User: The target is ribosomal RNA large subunit methyltransferase H from Prochlorococcus marinus: MLQSNRLAIYAIGKIKKLWIRDGINQYKKRMPELIINELKTFNLNNLRSNNNIIICLSEEGKQFNSVELCSLLLNFKNKKINFLIGDTDGVSSDIKEKSDLVLSLSPLTFPHELARLILIEQIYRAISISNNSPYHRS

The starting binder is a nanobody: EVQLQASGGGLVQPGGSLRLSCAASGITVSGALTSWYRQAPGKQREVVATIFIRGNTLYQDSVEGRFTISRDMAKNTVYLQMNSLKPEDTAVYFCNAFDFSDRIRQYWGQGTQVTVSS

The two are predicted to dock like this:
Amino acid sequence: MLQSNRLAIYAIGKIKKLWIRDGINQYKKRMPELIINELKTFNLNNLRSNNNIIICLSEEGKQFNSVELCSLLLNFKNKKINFLIGDTDGVSSDIKEKSDLVLSLSPLTFPHELARLILIEQIYRAISISNNSPYHRS
Amino acid sequence: EVQLQASGGGLVQPGGSLRLSCAASGITVSGALTSWYRQAPGKQREVVATIFIRGNTLYQDSVEGRFTISRDMAKNTVYLQMNSLKPEDTAVYFCNAFDFSDRIRQYWGQGTQVTVSS
Repeated sequence: MLQSNRLAIYAIGKIKKLWIRDGINQYKKRMPELIINELKTFNLNNLRSNNNIIICLSEEGKQFNSVELCSLLLNFKNKKINFLIGDTDGVSSDIKEKSDLVLSLSPLTFPHELARLILIEQIYRAISISNNSPYHRS
Repeated sequence: EVQLQASGGGLVQPGGSLRLSCAASGITVSGALTSWYRQAPGKQREVVATIFIRGNTLYQDSVEGRFTISRDMAKNTVYLQMNSLKPEDTAVYFCNAFDFSDRIRQYWGQGTQVTVSS
């Protein structure tokens, strides 16, 4: 069973659009232990430890559906999982190379603020799938 | 058909070494995230080592420094070198792969018994 206290989102930049911020906050309320940190730059030395997994989001990453994401995250249920998501410019190739996995949210291109909202929704959906919650209809 | 064939288990004394092999067919180890799991009697299955597609590795704290996961692309095989074995390492060991070549798909191999006893 996935637990939100083992999951974190590290994102470059602040959300400026109020409707996206409100959307993110509504999912955050459902996952009060989920860590969401807004950074100026990524420092992998601060994010890496023996007990965590770094998953970078990039358009170049491997695509997945929601059940596949849940299965992948459950494989590492005893680890902390840190999602990295960039701003308009994405994440650098150095960050992608040093990440454990590079995943893509969609074959479509999204504005970075919308991509962040999509990410938190998919995390909530994966937790719901792992708990057999009716939020996900399969 | 995808198959993961685990082998190399056996009986060994404390302090000894074993090398487990996971031979893959139907997928390539270069396109997969491969893990070794173990399950001791009465316990849940747990991941002990992972090798990611990029080749970086991750270990459970209790085995780090003693176990080494590696792969041989030519033989399409993933290995777990287990050194300095302890009785608490006694378990059935399974290999697992997430194939990333098309969609993310998970496969399990059959287990191989490792017994560490004096």

Where do they meet?

Advisor: The nanobody covers target Leu72, Phe76 and Leu101, a hydrophobic patch bordered by Lys62, Glu68, Asn75 and Asp100. Numbering is sequential along each chain, not an antibody scheme. The structures are computed, and each replacement's effect is inferred from prediction rather than measured.

User: What does Ile104→Met do in the binder's CDR3?

Advisor: Ile104 rests against target Lys62 and Glu68. The predicted effect is negative, and the mutant has no reliable docked position. Flexible methionine may support this loop less well than branched isoleucine.

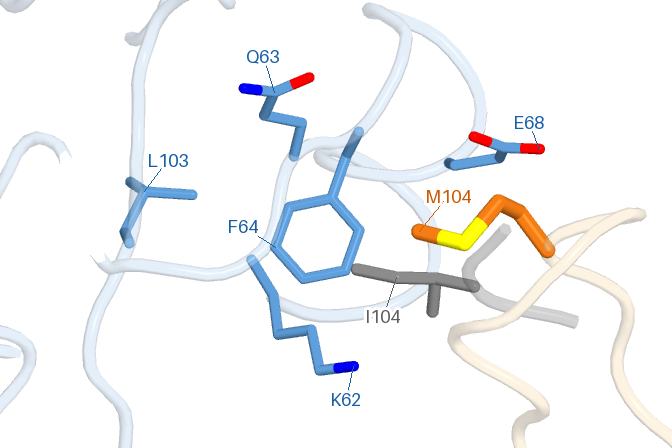
Ile104→Met near target Lys62 and Glu68, with the old side chain gray, the new one orange and target residues blue. The close-ups each come from a single predicted structure, whose polar contacts are dashed; a bond that most other predictions lack is treated as absent in the text.

User: What about Phe100→Tyr with Arg103→Lys, both in CDR3?

Advisor: Phe100 touches target Lys62 and Leu101 and hydrogen-bonds to Lys62 through its backbone, while Arg103 forms a salt bridge with target Glu68. The pair underperforms in silico. Its placement is uncertain, and either the added hydroxyl or the shorter basic side chain could be responsible.

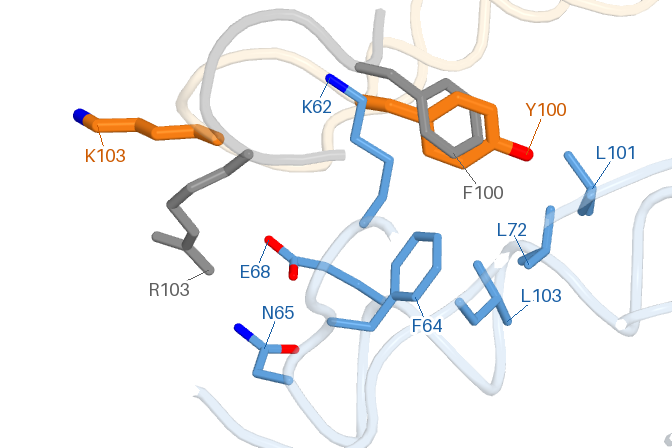
Phe100→Tyr and Arg103→Lys near target Lys62, Glu68 and Leu101.

User: And Phe52→Tyr in CDR2?

Advisor: Phe52 lies against target Phe76, Asp100 and Leu101. The modelled interaction gets weaker, with no dependable pose. This largely hydrophobic spot may have little tolerance for a polar group.

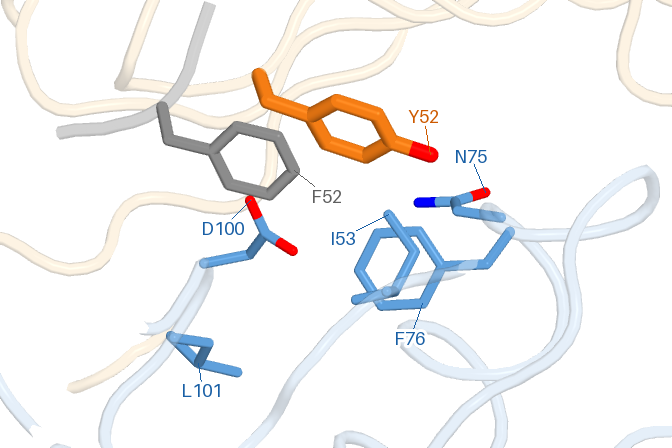
Phe52→Tyr beside target Phe76, Asp100 and Leu101.

User: How does Phe52→Lys fare alongside Arg103→Lys?

Advisor: This replaces both the ring on target Phe76 and Leu101 and the arginine paired with Glu68. It is predicted to be deleterious, and the binding arrangement is unresolved. Burying a charge at binder position 52 could be costly, but neither replacement is tested alone.

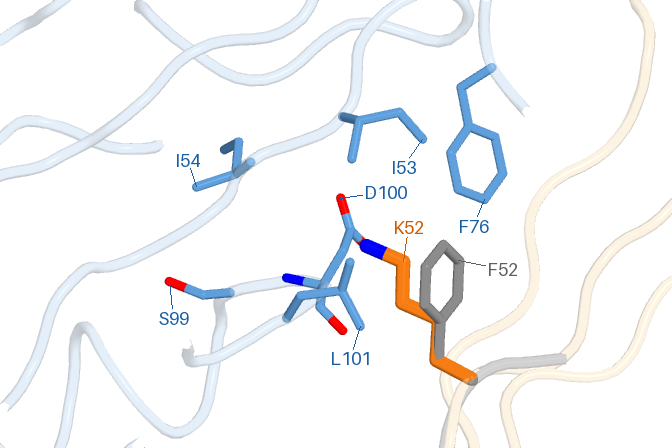
Phe52→Lys, laid onto the parent's pose, near target Phe76, Asp100 and Leu101.

User: What happens with Leu58→Val and Ile104→Pro?

Advisor: Leu58 in CDR2 contacts target Ile53 and Lys79, and Ile104 contacts Lys62 and Glu68. Together the replacements have a negative predicted effect, leaving no trustworthy pose. Valine has less reach, and proline restricts the backbone and removes its amide hydrogen, so either might contribute.

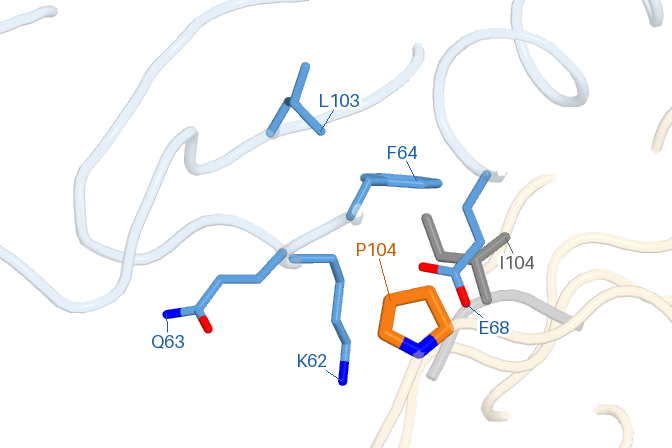
Ile104→Pro near target Lys62, Gln63 and Glu68.

User: And Phe98→Thr with Phe100→Asp?

Advisor: These CDR3 rings cover target Ser71, Leu72 and Asn75, and Lys62 and Leu101, respectively. The mutant underperforms in silico and cannot be placed with confidence. Two small polar side chains probably leave much of the hydrophobic patch uncovered.

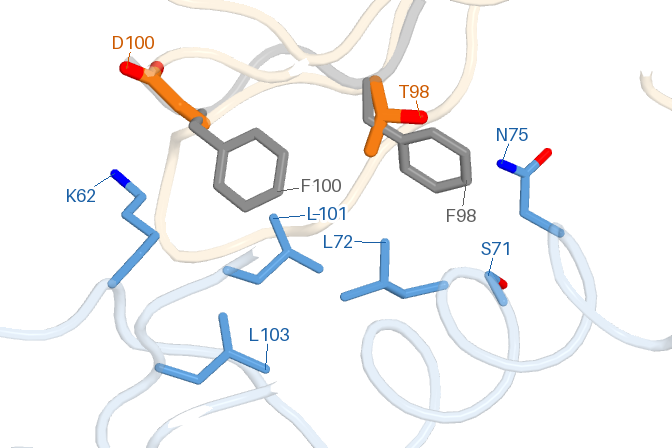
Phe98→Thr and Phe100→Asp, laid onto the parent's pose, near target Lys62, Leu72, Asn75 and Leu101.

User: What does Ile104→Leu do?

Advisor: It swaps the side chain on target Lys62 and Glu68 for its isomer. The modelled interaction weakens, again without a settled pose. With methionine also unfavorable, hydrophobicity alone seems insufficient, and isoleucine's branch next to the backbone may matter. The parent sequence is still the starting one.

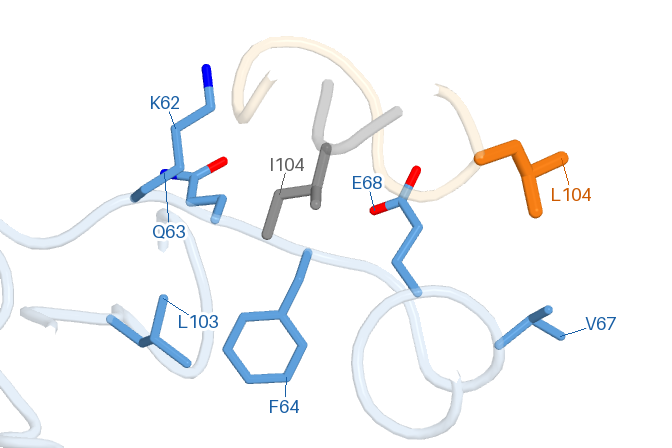
Ile104→Leu, laid onto the parent's pose, near target Lys62, Phe64 and Glu68.

User: What about Asn56→Arg in CDR2?

Advisor: Asn56 hydrogen-bonds to target Asp100. The predicted effect is strongly positive, and this mutant becomes the parent sequence. Arg56 forms a salt bridge with Asp100, hydrogen-bonds to the backbone of target Ser49 and Asn52, and lies against Arg48. Its reach and multiple donors probably outweigh that neighboring positive charge.

Elsewhere, binder Phe52 gains contact with target Ile53. Binder Ile104 leaves Glu68 and makes a backbone-to-backbone hydrogen bond with Gln63, while binder Asp102 loses its backbone bond to Lys62.

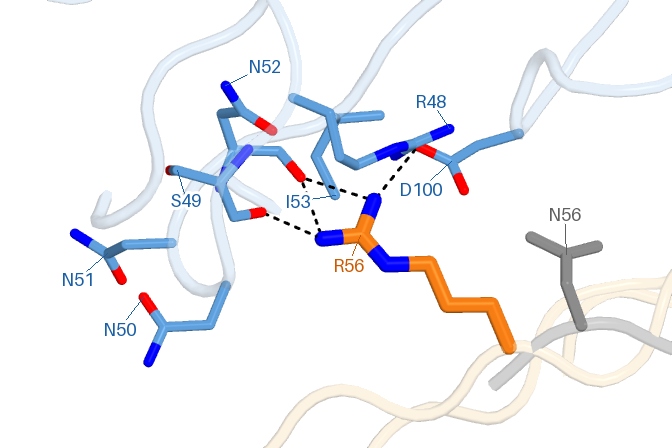
Asn56→Arg among target Arg48, Ser49, Asn52 and Asp100.

User: How about Asp102→Arg in CDR3?

Advisor: Asp102 now only grazes target Lys62. Reversing its charge is predicted to be neutral, so the parent sequence stays. Arginine makes equally little contact, which probably explains the indifference.

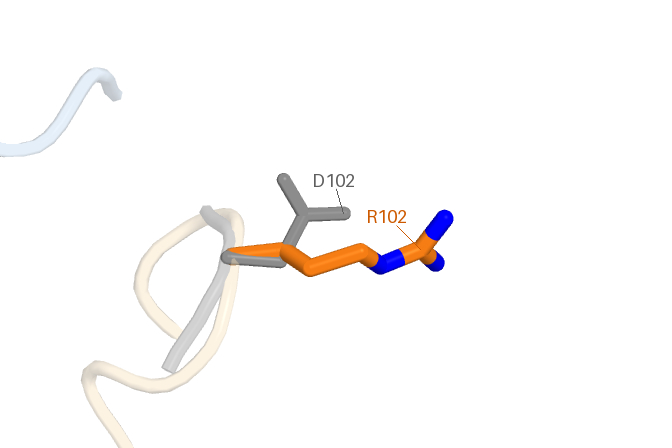
Asp102→Arg, with no target residue close enough to be drawn.

User: And Phe98→Asp with Ser101→Ala?

Advisor: Binder Phe98 sits on target Ser71, Leu72 and Asn75, and binder Ser101 bonds to Lys62 through its backbone. The modelled interaction gets much weaker, and no convincing pose emerges. Alanine retains the backbone groups, so a carboxylate facing Leu72 is the likelier cause, though the two are not separated.

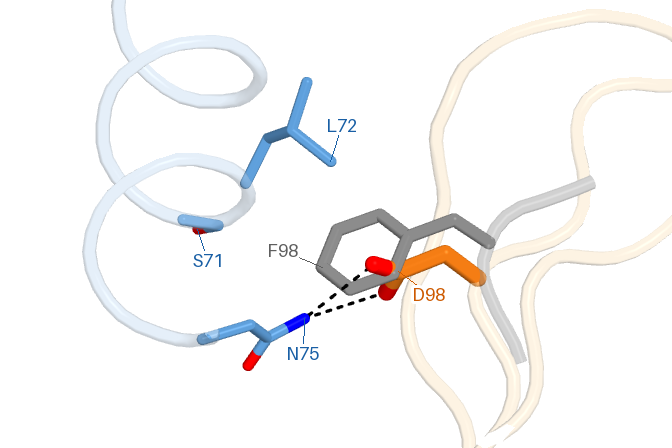
Phe98→Asp facing target Ser71, Leu72 and Asn75.

User: What comes of Arg54→Lys with Arg103→Tyr?

Advisor: In the parent sequence, CDR2's Arg54 just brushes target Lys96, Glu97 and Ser99, and Arg103 keeps its salt bridge with Glu68. This mutant outperforms it in silico, and both replacements carry forward.

Lys54 hydrogen-bonds to the backbone of Lys96, Glu97 and Ser99, whose carbonyls plausibly suit its compact ammonium group. Tyr103 gives up the salt bridge, lies along target Gln63, Phe64 and Asn65, and bonds to the backbone of the latter two. Binder Arg56 trades packing on Arg48 for a bond to Asn50's backbone, and Ile104 settles against Lys62 and Gln63. Either replacement, or both, could supply the gain.

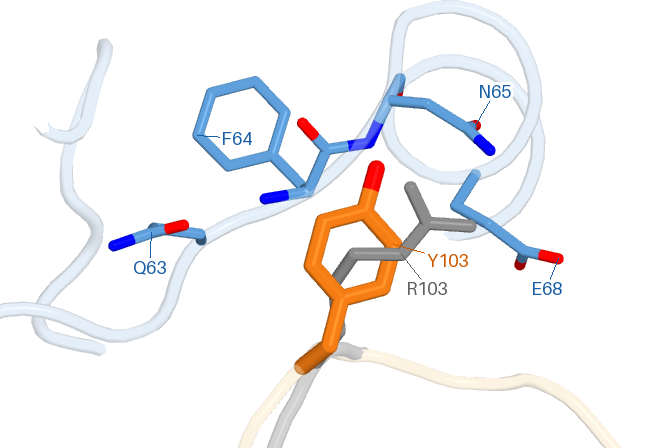
Arg103→Tyr near target Gln63, Phe64, Asn65 and Glu68.

User: What does Lys54→Gln do from there?

Advisor: Lys54 holds the backbone of target Lys96, Glu97 and Ser99. Replacing it is predicted to be deleterious. Gln54 only skims Ser99 and Asp100, and binder Tyr103 loses its bond to Phe64 and its packing on Asn65. A shorter, neutral amide apparently cannot engage those carbonyls as lysine does, so Lys54 stays.

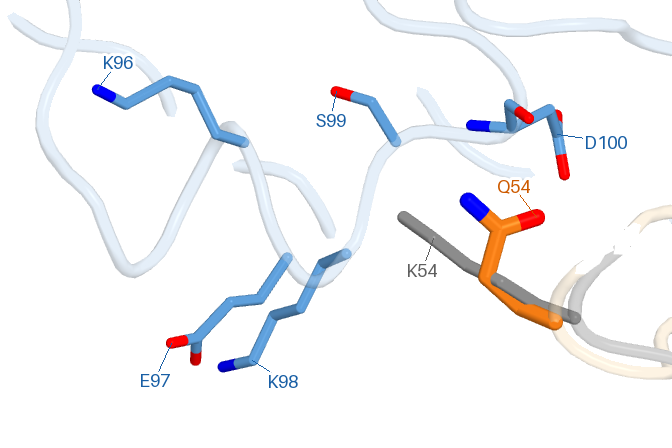
Lys54→Gln near target Lys96, Glu97, Ser99 and Asp100.

User: And the binder's Ile53→Thr?

Advisor: This CDR2 residue has no consistent contact with the target. The modelled interaction is essentially unchanged, and isoleucine is kept. Threonine also stays clear of the target, which fits the result, although binder Tyr103 loses its packing on Asn65.

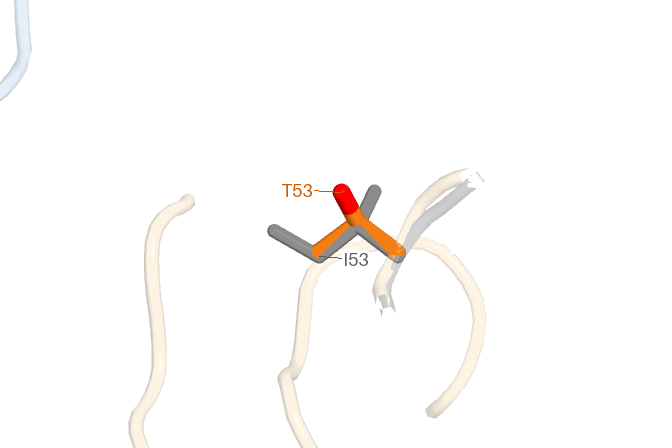
Binder Ile53→Thr, with no target residue near enough to show.

User: What about Leu33→Phe in CDR1?

Advisor: Leu33 nestles against target Phe76 and Leu101. The mutant underperforms by a wide margin in silico. Phe33 keeps both contacts and adds Leu72, but binder Tyr103 loses its packing on Gln63 and its bond to Phe64. Binder Arg56 loses its bond to Asn50 and returns to Arg48. The larger ring may nudge the nanobody out of position, at the expense of the interface's edges.

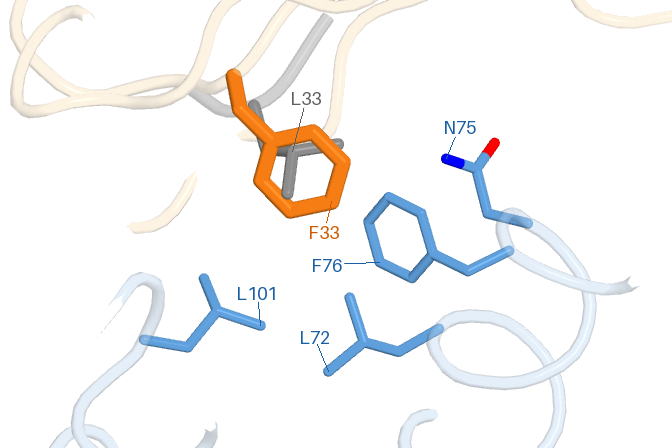
Leu33→Phe against target Leu72, Phe76 and Leu101.

User: How do Arg56→Tyr and Tyr103→Leu fare together?

Advisor: Arg56 links target Asp100 with the backbone of Ser49, Asn50 and Asn52, while Tyr103 lies along Gln63 to Asn65. The predicted effect is strongly negative, with no credible docking. Tyrosine cannot make the salt bridge and leucine's side chain cannot hydrogen-bond, but their shares of the loss are unknown.

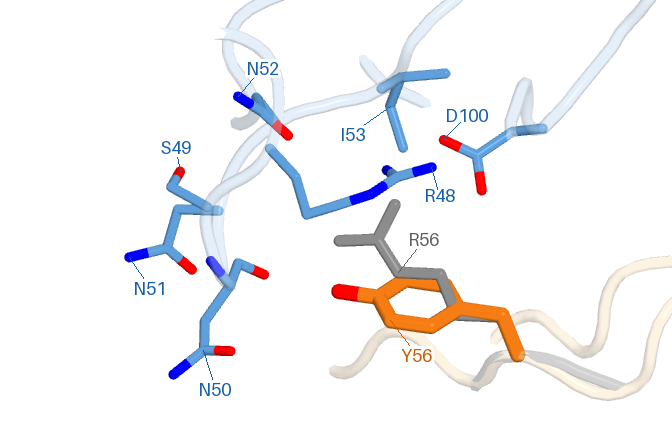
Arg56→Tyr, laid onto the parent's pose, near target Arg48, Ser49, Asn52 and Asp100.

User: And Tyr59→His in CDR2?

Advisor: Tyr59 hydrogen-bonds to target Lys79 through its own backbone. The replacement is predicted to be neutral and is not retained. His59 makes the same bond, suggesting that the side chain matters little.

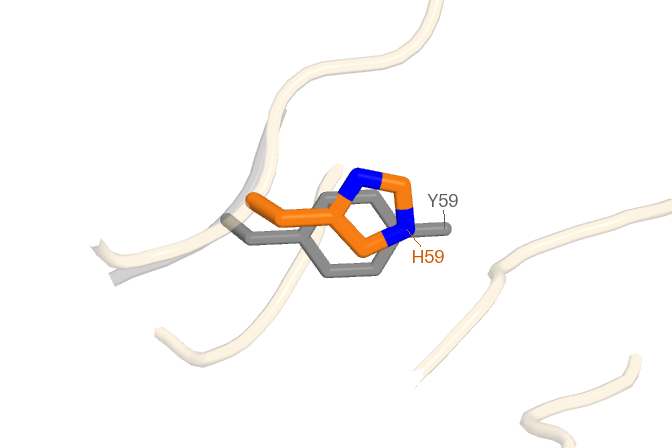
Tyr59→His, with no target residue within drawing distance.

User: What does Phe52→Met do?

Advisor: Phe52 currently touches target Ile53, Phe76, Asp100 and Leu101. The modelled interaction gets stronger, making this the parent sequence. Met52 keeps all those contacts except Ile53, and binder Leu58 now reaches Phe76. A flexible nonpolar chain may fit the patch more closely than a ring, without the polar groups of tyrosine or lysine.

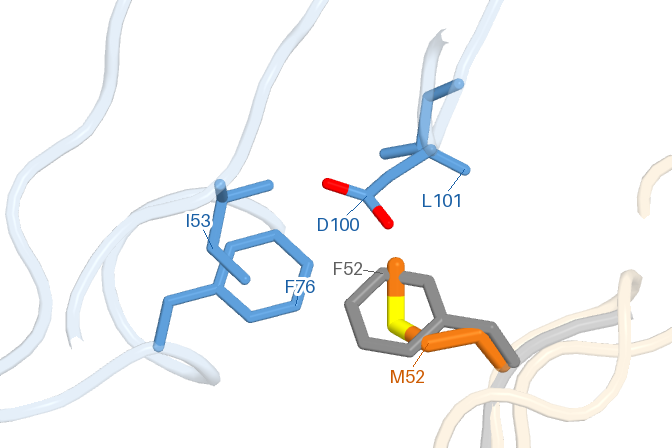
Phe52→Met beside target Ile53, Phe76, Asp100 and Leu101.

User: Which design is best overall?

Advisor: The one carrying Phe52→Met, Arg54→Lys, Asn56→Arg and Arg103→Tyr far outperforms the start in silico, and its interface is confidently predicted: EVQLQASGGGLVQPGGSLRLSCAASGITVSGALTSWYRQAPGKQREVVATIMIKGRTLYQDSVEGRFTISRDMAKNTVYLQMNSLKPEDTAVYFCNAFDFSDYIRQYWGQGTQVTVSS

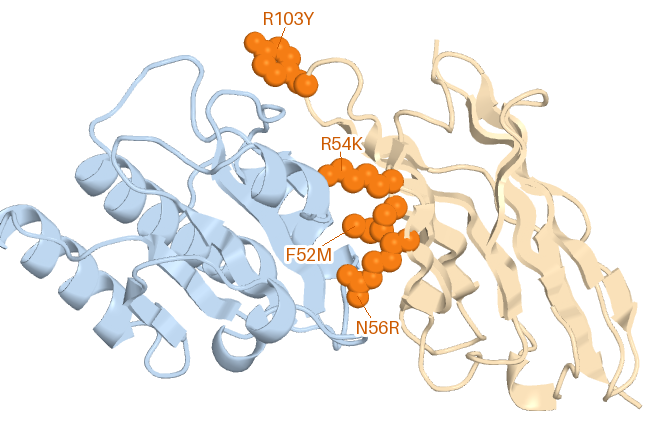
The final complex, with the target pale blue, the binder pale orange and side chains that differ from the start as orange spheres.

User: So what does this target want from a binder?

Advisor: The predictions favor close-fitting nonpolar side chains over target Leu72, Phe76 and Leu101, supplied by binder Leu33, Met52, Leu58, Phe98 and Phe100. Binder Ser35, Tyr37 and Thr50 add hydrogen bonds to target Asn75.

At one edge, they favor positive hydrogen-bond donors: Arg56 for target Asp100 and the backbone around Ser49 to Asn52, and Lys54 for the backbone of Lys96, Glu97 and Ser99. At the other, they favor branched Ile104 along target Lys62 to Phe64. Tyr103 accompanies it, though its own contribution is unproven and its only steady contact in the final model is with Gln63.

They argue against a bulky ring at binder position 33, glutamine at 54, methionine or leucine at 104, and polar groups at 52. Small polar residues at 98 and 100 also look unfavorable, on evidence from paired replacements only. Binder positions 53, 59 and 102 appear tolerant of change.